Substitutions in an antibody Fv modelled against a RelE/StbE family toxin

The target was a RelE/StbE family addiction module toxin from Methylopila.

Target sequence: MIVRYTARARDHLRAIGDHIGQDDPIAAGRVLDRIGQAVSRLEAFPLSGRRGRRRGSYELLVPRLPYIVVYRMREDYVDILGVFHAARHPSTRTKP

Starting Fv, numbered sequentially along each chain: VH: EVQLVESGGSVVQPGRALRLSCAASGITSSGGNSYWVRQAPGKGLEWLGVISGDSGKTYYADSVKGRFTISRDNSKNTLYLQMNSLRIEDTAVYYCAKNLSPFSFAEFGMQVWGQGTTVTVSS VL: QSVLTQPRSVSGSPGQSVTISCTGTSSDPEILDSVSWYQQHPGKAPKFMIYDVSRRASGVPDRFSGSKSGNTASLIISGLQAEDEADYYCSSALSTSRWVFGGGTQLTVL

Modelled complex:
């Protein structure tokens, strides 16, 4: 599967980096790298996320970070639709 | 300031191999994609491939896939391009380029470029 | 047969505005959402100018701007100056694993 970031997802990542980076630029970089690593695994394992709230969407919990990646699958593509903070996301059970 | 310096360009015969290096200095962030781009004499820019800063995965243009290999030595901040089975049409200036953004995996700009190193493939 | 098509050359006079176009395929209009622009003077490496369609790179004068409409991205140079004479390339990431350049446009300042 080929991974693509939507413009909205890129804006979410910029906002995350800016928010953390105000206080700790090094931490901002680490968080964004961890999100990117989690997303890159969807190339080989596109079904590793759970089914999302919207029809046809999926949600990937970023390991050890409070972030959820929302994505969908098309023919040959995994489209990253957004990245959200887990504390403000709809009810999430304590499991991957 | 971030600087990239390519080296290893030379004149070689068709069918030979050559390895290019790209030394990076002034790097303050660990993430970022690194790219190889070439430009044949009088022609436009051609993307050759990328190595992901976060996963280390490599991807190549169809024109060089199977012949060229990108690698990196993080301890030396050096990017490599191994070119095998060189052809006359591989004659070009070879640039390395890098994205320095913390989310470079999602940003598709080549922010910093080296000066280029010239490869001539001739019999 | 580049995925991104640019005019071979454009020209303008000092003080005028010029537009350089970059046309993608109609089958994938999202290809232009990640367009970046590079300036290259003779004998020099490309310089990063515009990314994500309209965002200026650090240190780039505000007379350089980018936009997109339909299946065409544009680099707009206002207040044209002699040093703007160069080759200009658009580029896009088709995905996290595939990049492409347009064929390049030679800008002449008359």
């Amino acid at each position: 599967m080929i991974v693509r970031y939507t413009a909205r997802a890129r804006d979410h990542l910029r906002a995350i980096g800016d928010h953390i980076g105000q206080d700790d630029p090094i931490a901002a970089g680490r968080v964004l790298d961890r999100i990117g690593q989690a997303v890159s695994r969807l190339e080989a394992f596109p079904l590793s996320g759970r089914r999302g709230r919207r029809r046809g969407s999926y949600e990937l919990l970023v390991p050890r970070l409070p972030y959820i990646v929302v994505y969908r699958m098309r023919e040959d593509y995994v489209d990253i639709l957004g990245v959200f903070h887990a504390a403000r996301h709809p009810s999430t059970r304590t499991k991957p | 300031e971030v600087q990239l310096v390519e080296s290893g360009g030379s004149v070689v015969q068709p069918g030979r191999a050559l390895r290019l290096s790209c030394a990076a200095s002034g790097i303050t962030s660990s993430g970022g994609n690194s790219y190889w781009v070439r430009q044949a004499p009088g022609k436009g820019l051609e993307w050759l491939g990328v190595i992901s800063g976060d996963s280390g995965k490599t991807y190549y243009a169809d024109s060089v896939k199977g012949r060229f290999t990108i690698s990196r030595d993080n301890s030396k901040n050096t990017l490599y391009l191994q070119m095998n089975s060189l052809r006359i049409e591989d004659t070009a200036v070879y640039y390395c380029a890098k994205n320095l953004s913390p989310f470079s995996f999602a940003e598709f700009g080549m922010q910093v470029w080296g000066q280029g190193t010239t490869v001539t493939v001739s019999s | 047969q580049s995925v991104l098509t640019q005019p071979r050359s454009v020209s303008g006079s000092p003080g005028q505005s010029v537009t350089i176009s970059c046309t993608g395929t109609s089958s994938d209009p999202e290809i232009l959402d990640s367009v970046s622009w590079y300036q290259q003077h003779p004998g020099k490496a490309p310089k990063f100018m515009i990314y994500d369609v309209s965002r200026r790179a650090s240190g780039v004068p505000d007379r350089f701007s980018g936009s997109k409409s339909g299946n065409t991205a544009s680099l707009i140079i206002s207040g044209l100056q002699a040093e703007d004479e160069a080759d200009y390339y658009c580029s896009s990431a088709l995905s996290t694993s595939r990049w492409v350049f347009g064929g390049g446009t030679q800008l002449t300042v008359l």

All structures and binding effects were predicted from modelled interfaces, and none was measured.

Candidate 1. Tyrosine in place of light-chain Arg55 (CDR-L2) was predicted to bind much worse than the starting design. The arginine had formed a salt bridge with target Asp11 and lain against target Arg14, despite their like charges. The variant could not be placed with confidence, but a neutral ring would presumably forfeit the salt bridge.

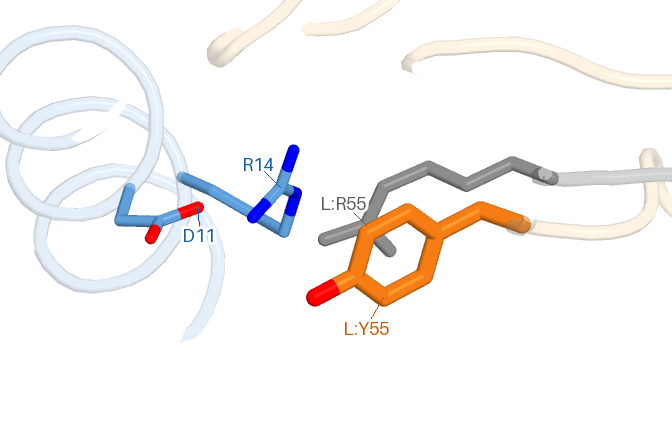
Tyrosine in place of light-chain Arg55 near target Asp11 and Arg14, with the old side chain gray, the new one orange and target residues blue. Each close-up shows one of several predicted models, with close polar atoms joined by dashes; the discussion ignores those that don't recur across predictions.

Candidate 2. Aspartate in place of heavy-chain Ser101 (CDR-H3), together with tyrosine in place of light-chain Arg55, was predicted to bind worse than the starting design. Ser101 had made no consistent target contact. The setback was smaller than with the tyrosine alone, but no reliable pose emerged to show why.

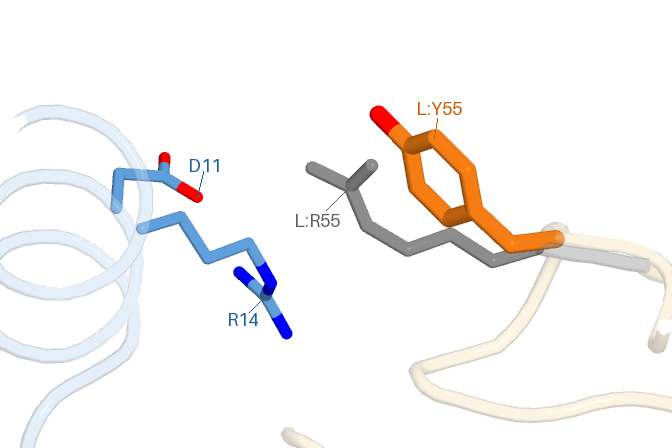
Tyrosine in place of light-chain Arg55, overlaid on the earlier pose with target Asp11 and Arg14.

Candidate 3. Tryptophan in place of both heavy-chain Phe105 (CDR-H3) and light-chain Glu30 (CDR-L1) was computed to be highly favorable. Trp105 covered the same largely nonpolar target patch as the phenylalanine: Tyr5, Leu13, Leu32 and Gly36. Whereas Glu30 had only grazed target Arg4, Trp30 lay against Arg4, Tyr5, Thr6 and Asp79. Light-chain Asp33 gained a salt bridge with target Arg10, although light-chain Asp28 lost its own with target Arg4, and heavy-chain Tyr59 lost a hydrogen bond to target Glu43. The larger rings probably buried more surface, but their contributions were not separated. This became the best design so far, and both tryptophans were carried forward.

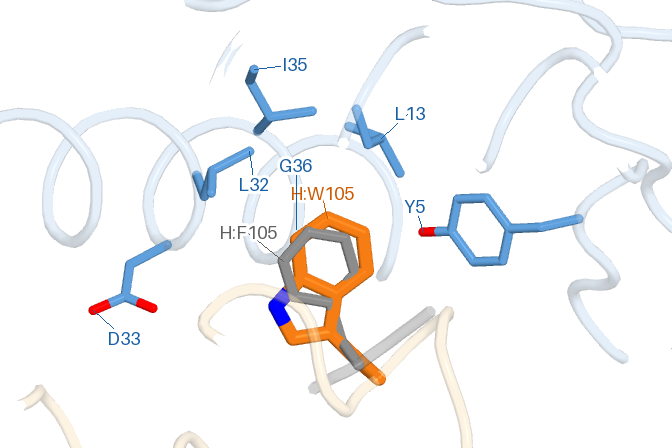
Tryptophan in place of heavy-chain Phe105, with target Tyr5, Leu13, Leu32 and Gly36.

Candidate 4. Glutamate in place of light-chain Asp33 (CDR-L1) and arginine in place of light-chain Asp52 (CDR-L2) were together predicted to bind much worse than the best design so far. Asp33 had held target Arg10 through a salt bridge and a backbone hydrogen bond, while Asp52 had paired with target Arg10 and Arg14. No dependable pose was found. A positive charge facing these arginines would plausibly be repelled, though the longer glutamate might also have fitted poorly.

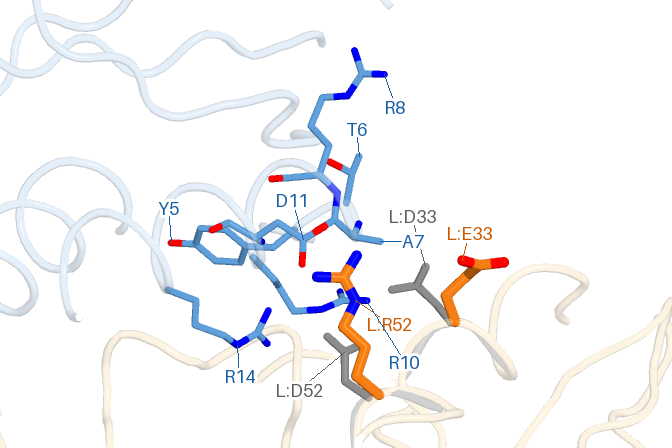
Glutamate and arginine in place of light-chain Asp33 and Asp52, overlaid on the earlier pose near target Arg10, Asp11 and Arg14.

Candidate 5. Phenylalanine in place of light-chain Leu32 (CDR-L1) was computed to be very unfavorable. Neither side chain touched the target consistently. Light-chain Asp28 regained its salt bridge with target Arg4, but light-chain Asp33 lost the one with target Arg10, suggesting that the bulkier ring acted indirectly through the shape of the loop.

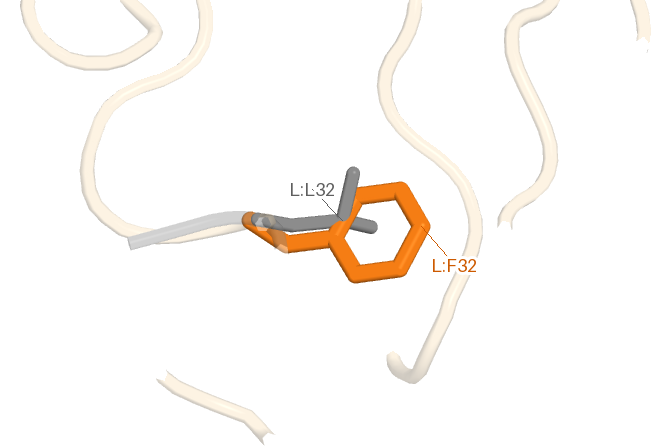
Phenylalanine in place of light-chain Leu32, with the old binder overlaid on the new pose and no target residue near enough to draw.

Candidate 6. With glycine in place of heavy-chain Asp54 (CDR-H2), the Fv was predicted to bind much worse. The aspartate had sat near the like-charged target Asp33, and glycine made no lasting contact. Heavy-chain Phe103 and light-chain Thr96 even gained contacts, so the interface did not explain the result. Added loop flexibility was one possible cause.

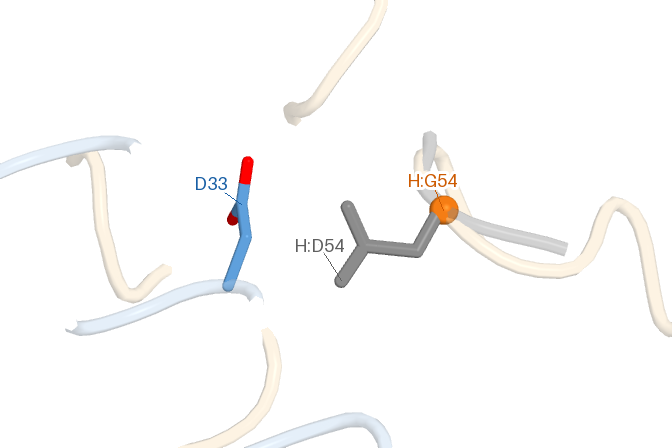
Glycine in place of heavy-chain Asp54, with target Asp33.

Candidate 7. Glycine in place of heavy-chain Phe103 (CDR-H3), combined with tryptophan in place of light-chain Ser95 (CDR-L3), was computed to be strongly unfavorable. Phe103 had rested on target Leu13 and Arg14, while Ser95 had only brushed target Ile2. The pose of the variant was uncertain. Removing the phenyl ring probably sacrificed packing, but crowding by the new tryptophan could not be excluded.

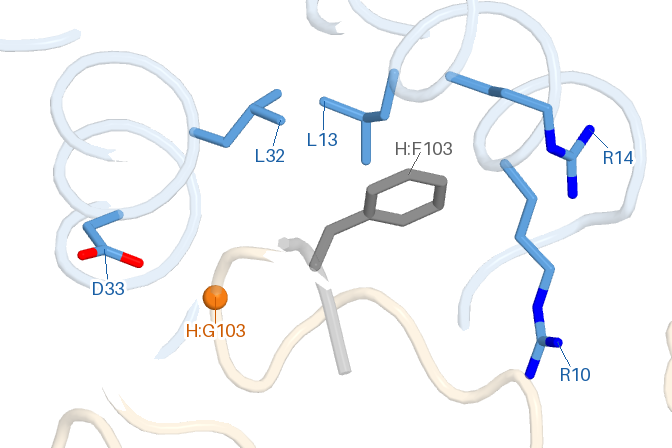
Glycine in place of heavy-chain Phe103, with target residues including Leu13 and Arg14.

Candidate 8. Glutamine in place of heavy-chain Ser30 (CDR-H1) and isoleucine in place of heavy-chain Pro102 (CDR-H3) gave a design predicted to bind far worse. Position 30 had no stable target contact with either residue. Pro102 had packed against target Leu32, whereas isoleucine made only glancing contact with target Leu32 and Asp33. The proline may have provided both a close fit and a rigid loop. New contacts elsewhere, including heavy-chain Phe108 against target Arg10, evidently did not compensate for the paired change.

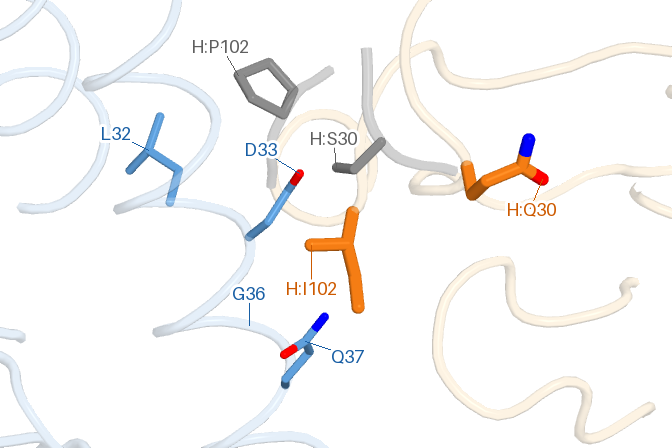
Glutamine and isoleucine in place of heavy-chain Ser30 and Pro102, with the old binder overlaid on the new pose near target Leu32, Asp33, Gly36 and Gln37.

Candidate 9. Glycine in place of both heavy-chain Ala106 and Glu107 (CDR-H3) was computed to be unfavorable. Ala106 had packed against target Tyr5, and Glu107 had formed a salt bridge with target Arg14. The glycines kept neither interaction, and the Fv shifted, picking up contacts with target Val3, Arg10 and Gly36. The missing side chains and a looser loop could each have contributed.

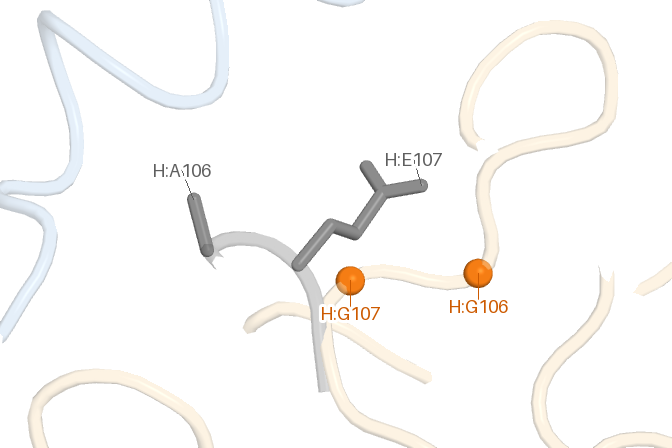
Glycine in place of heavy-chain Ala106 and Glu107, with the old binder overlaid on the new pose and no target residue within drawing range.

Candidate 10. Threonine in place of light-chain Asp52 was predicted to bind much worse. Although the variant had no trustworthy pose, a neutral side chain could not have kept the salt bridges with target Arg10 and Arg14. Those pairings apparently outweighed any repulsion between the aspartate and nearby target Asp11, consistent with candidate 4.

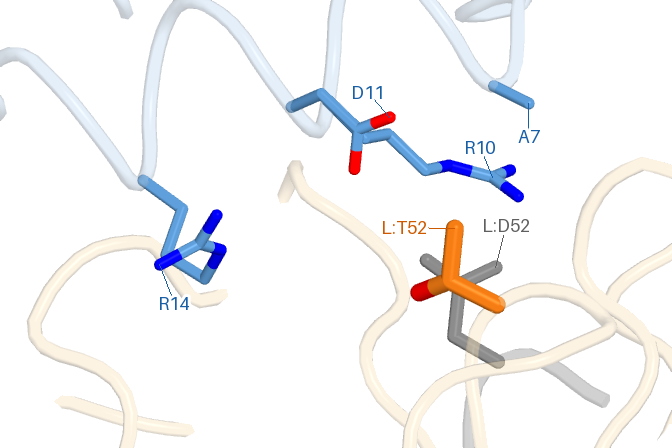
Threonine in place of light-chain Asp52, with target Ala7, Arg10, Asp11 and Arg14.

Candidate 11. Glutamine in place of light-chain Ser34 (CDR-L1) was predicted to bind much better. Serine had scarcely reached target Arg10, whereas glutamine packed against it, with no other contact changes noted. The longer, neutral polar side chain probably filled space beside the arginine without disturbing its salt bridges. Gln34 was carried forward with the two tryptophans in what was now the best design so far.

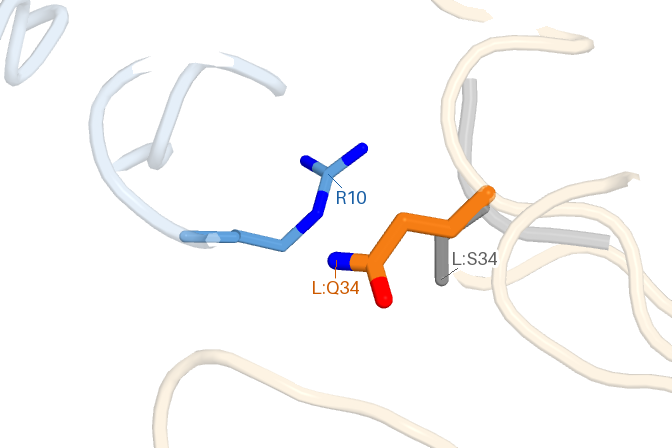
Glutamine in place of light-chain Ser34, with target Arg10.

Candidate 12. Glutamine in place of light-chain Asp33, with aspartate in place of light-chain Arg55, was computed to be highly unfavorable relative to that design. Gln33 lost the salt bridge and backbone hydrogen bond to target Arg10 and only skimmed target Thr6, Ala7 and Arg10. Asp55 retained no contact with target Asp11 or Arg14. The Fv moved, and heavy-chain Phe103 left target Leu13 and Arg14. Both substitutions removed charge pairs, so either could have been responsible.

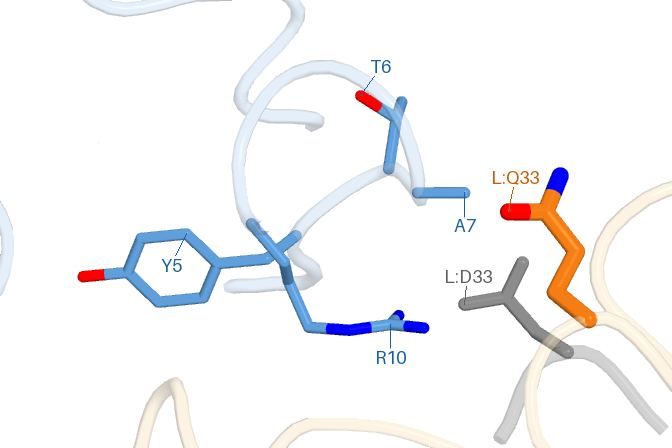
Glutamine in place of light-chain Asp33, with target Tyr5, Thr6, Ala7 and Arg10.

Candidate 13. Arginine in place of heavy-chain Phe103 was predicted to bind far worse. Instead of resting on target Leu13 and Arg14, it formed a salt bridge with target Asp33, hydrogen-bonded to the backbone of target Gly29, and packed against target Gly29 and Leu32. In the shifted pose, heavy-chain Trp105, Ala106 and Glu107 lost their respective contacts with target Gly36, Tyr5 and Arg14. As in candidate 7, the site appeared to need the nonpolar ring, and new polar bonds did not replace it.

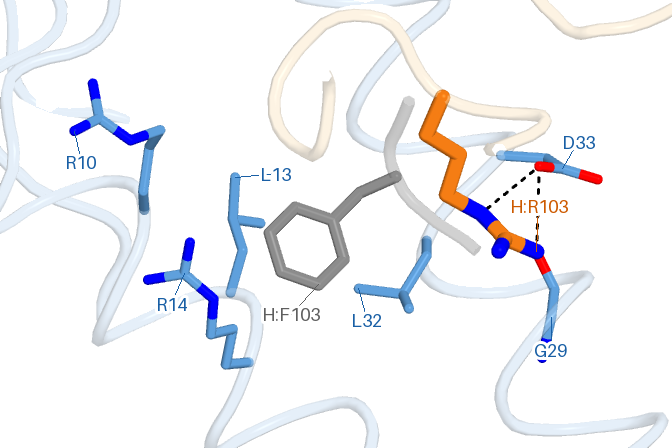
Arginine in place of heavy-chain Phe103, with target residues including Leu13, Arg14, Gly29, Leu32 and Asp33.

Candidate 14. Aspartate in place of heavy-chain Tyr59 (CDR-H2) was computed to be very unfavorable. Tyrosine had lightly touched target Glu43, and aspartate made no persistent contact. The Fv was displaced, with heavy-chain Phe103 moving from target Leu13 and Arg14 to target Leu32 and Asp33. Repulsion from Glu43, or loss of the ring's structural support, might explain why so marginal a contact mattered.

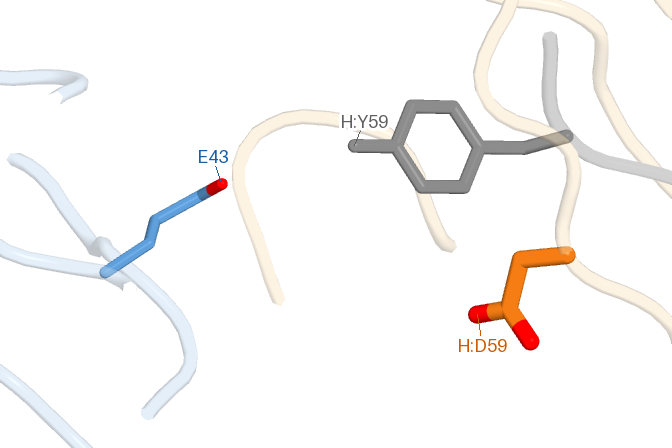
Aspartate in place of heavy-chain Tyr59, with target Glu43.

Candidate 15. With methionine in place of heavy-chain Glu107, the design was predicted to bind much worse. The salt bridge with target Arg14 gave way to a faint contact with target Arg10. The pose changed, drawing heavy-chain Phe103 off target Leu13 and Arg14, and heavy-chain Trp105 off target Gly36. Together with candidate 9, this suggested that the glutamate's charge helped to position CDR-H3.

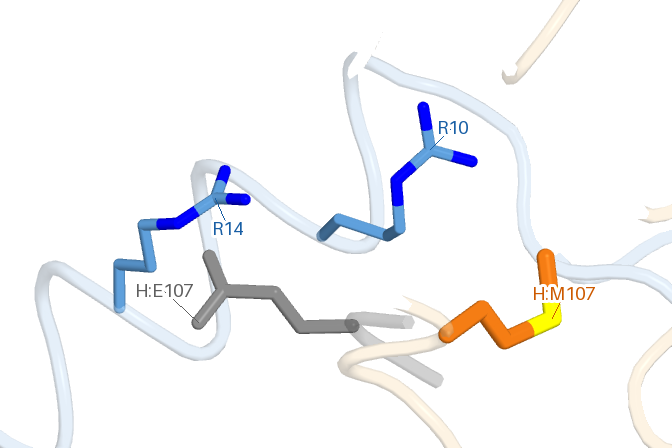
Methionine in place of heavy-chain Glu107, with target Arg10 and Arg14.

Candidate 11 was the best design overall, carrying heavy-chain Trp105 and light-chain Trp30 and Gln34. It had a confidently modelled interface and was predicted to bind much better than the starting design.

Final sequence: VH: EVQLVESGGSVVQPGRALRLSCAASGITSSGGNSYWVRQAPGKGLEWLGVISGDSGKTYYADSVKGRFTISRDNSKNTLYLQMNSLRIEDTAVYYCAKNLSPFSWAEFGMQVWGQGTTVTVSS VL: QSVLTQPRSVSGSPGQSVTISCTGTSSDPWILDQVSWYQQHPGKAPKFMIYDVSRRASGVPDRFSGSKSGNTASLIISGLQAEDEADYYCSSALSTSRWVFGGGTQLTVL

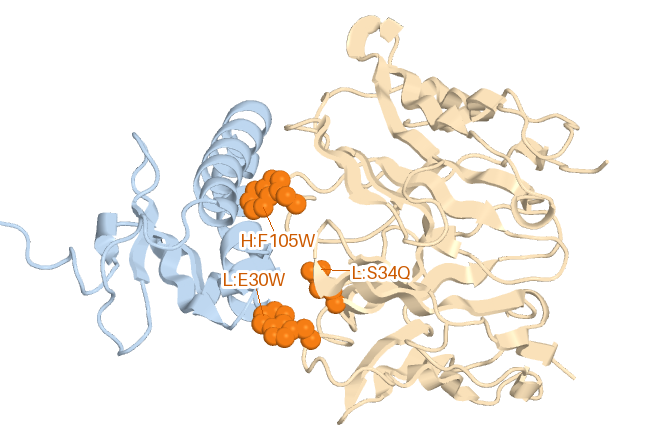
The final complex, with the target pale blue, the binder pale orange and side chains differing from the start shown as orange spheres.

The predictions favored nonpolar packing flanked by matched charges. Aromatic rings at heavy-chain 103 and 105, supported by heavy-chain Pro102 and Ala106, covered the target surface formed by Tyr5, Leu13, Arg14, Leu32 and Gly36. A light-chain tryptophan at 30, tested only alongside Trp105, extended coverage to target Arg4, Thr6 and Asp79. The helical target residues Arg10 and Arg14 were best met by acidic side chains at light-chain 33 and 52 and heavy-chain 107, with light-chain Gln34 packed beside Arg10. Target Asp11 and Glu43 paired with basic residues, light-chain Arg55 and heavy-chain Lys57.

The predictions disfavored neutralizing or reversing the paired charges that were tested, replacing heavy-chain Phe103, and introducing glycine at the CDR-H2 and CDR-H3 positions tried. They also favored leaving light-chain Leu32 and heavy-chain Asp54 and Tyr59 unchanged, even though these residues made little direct contact with the target.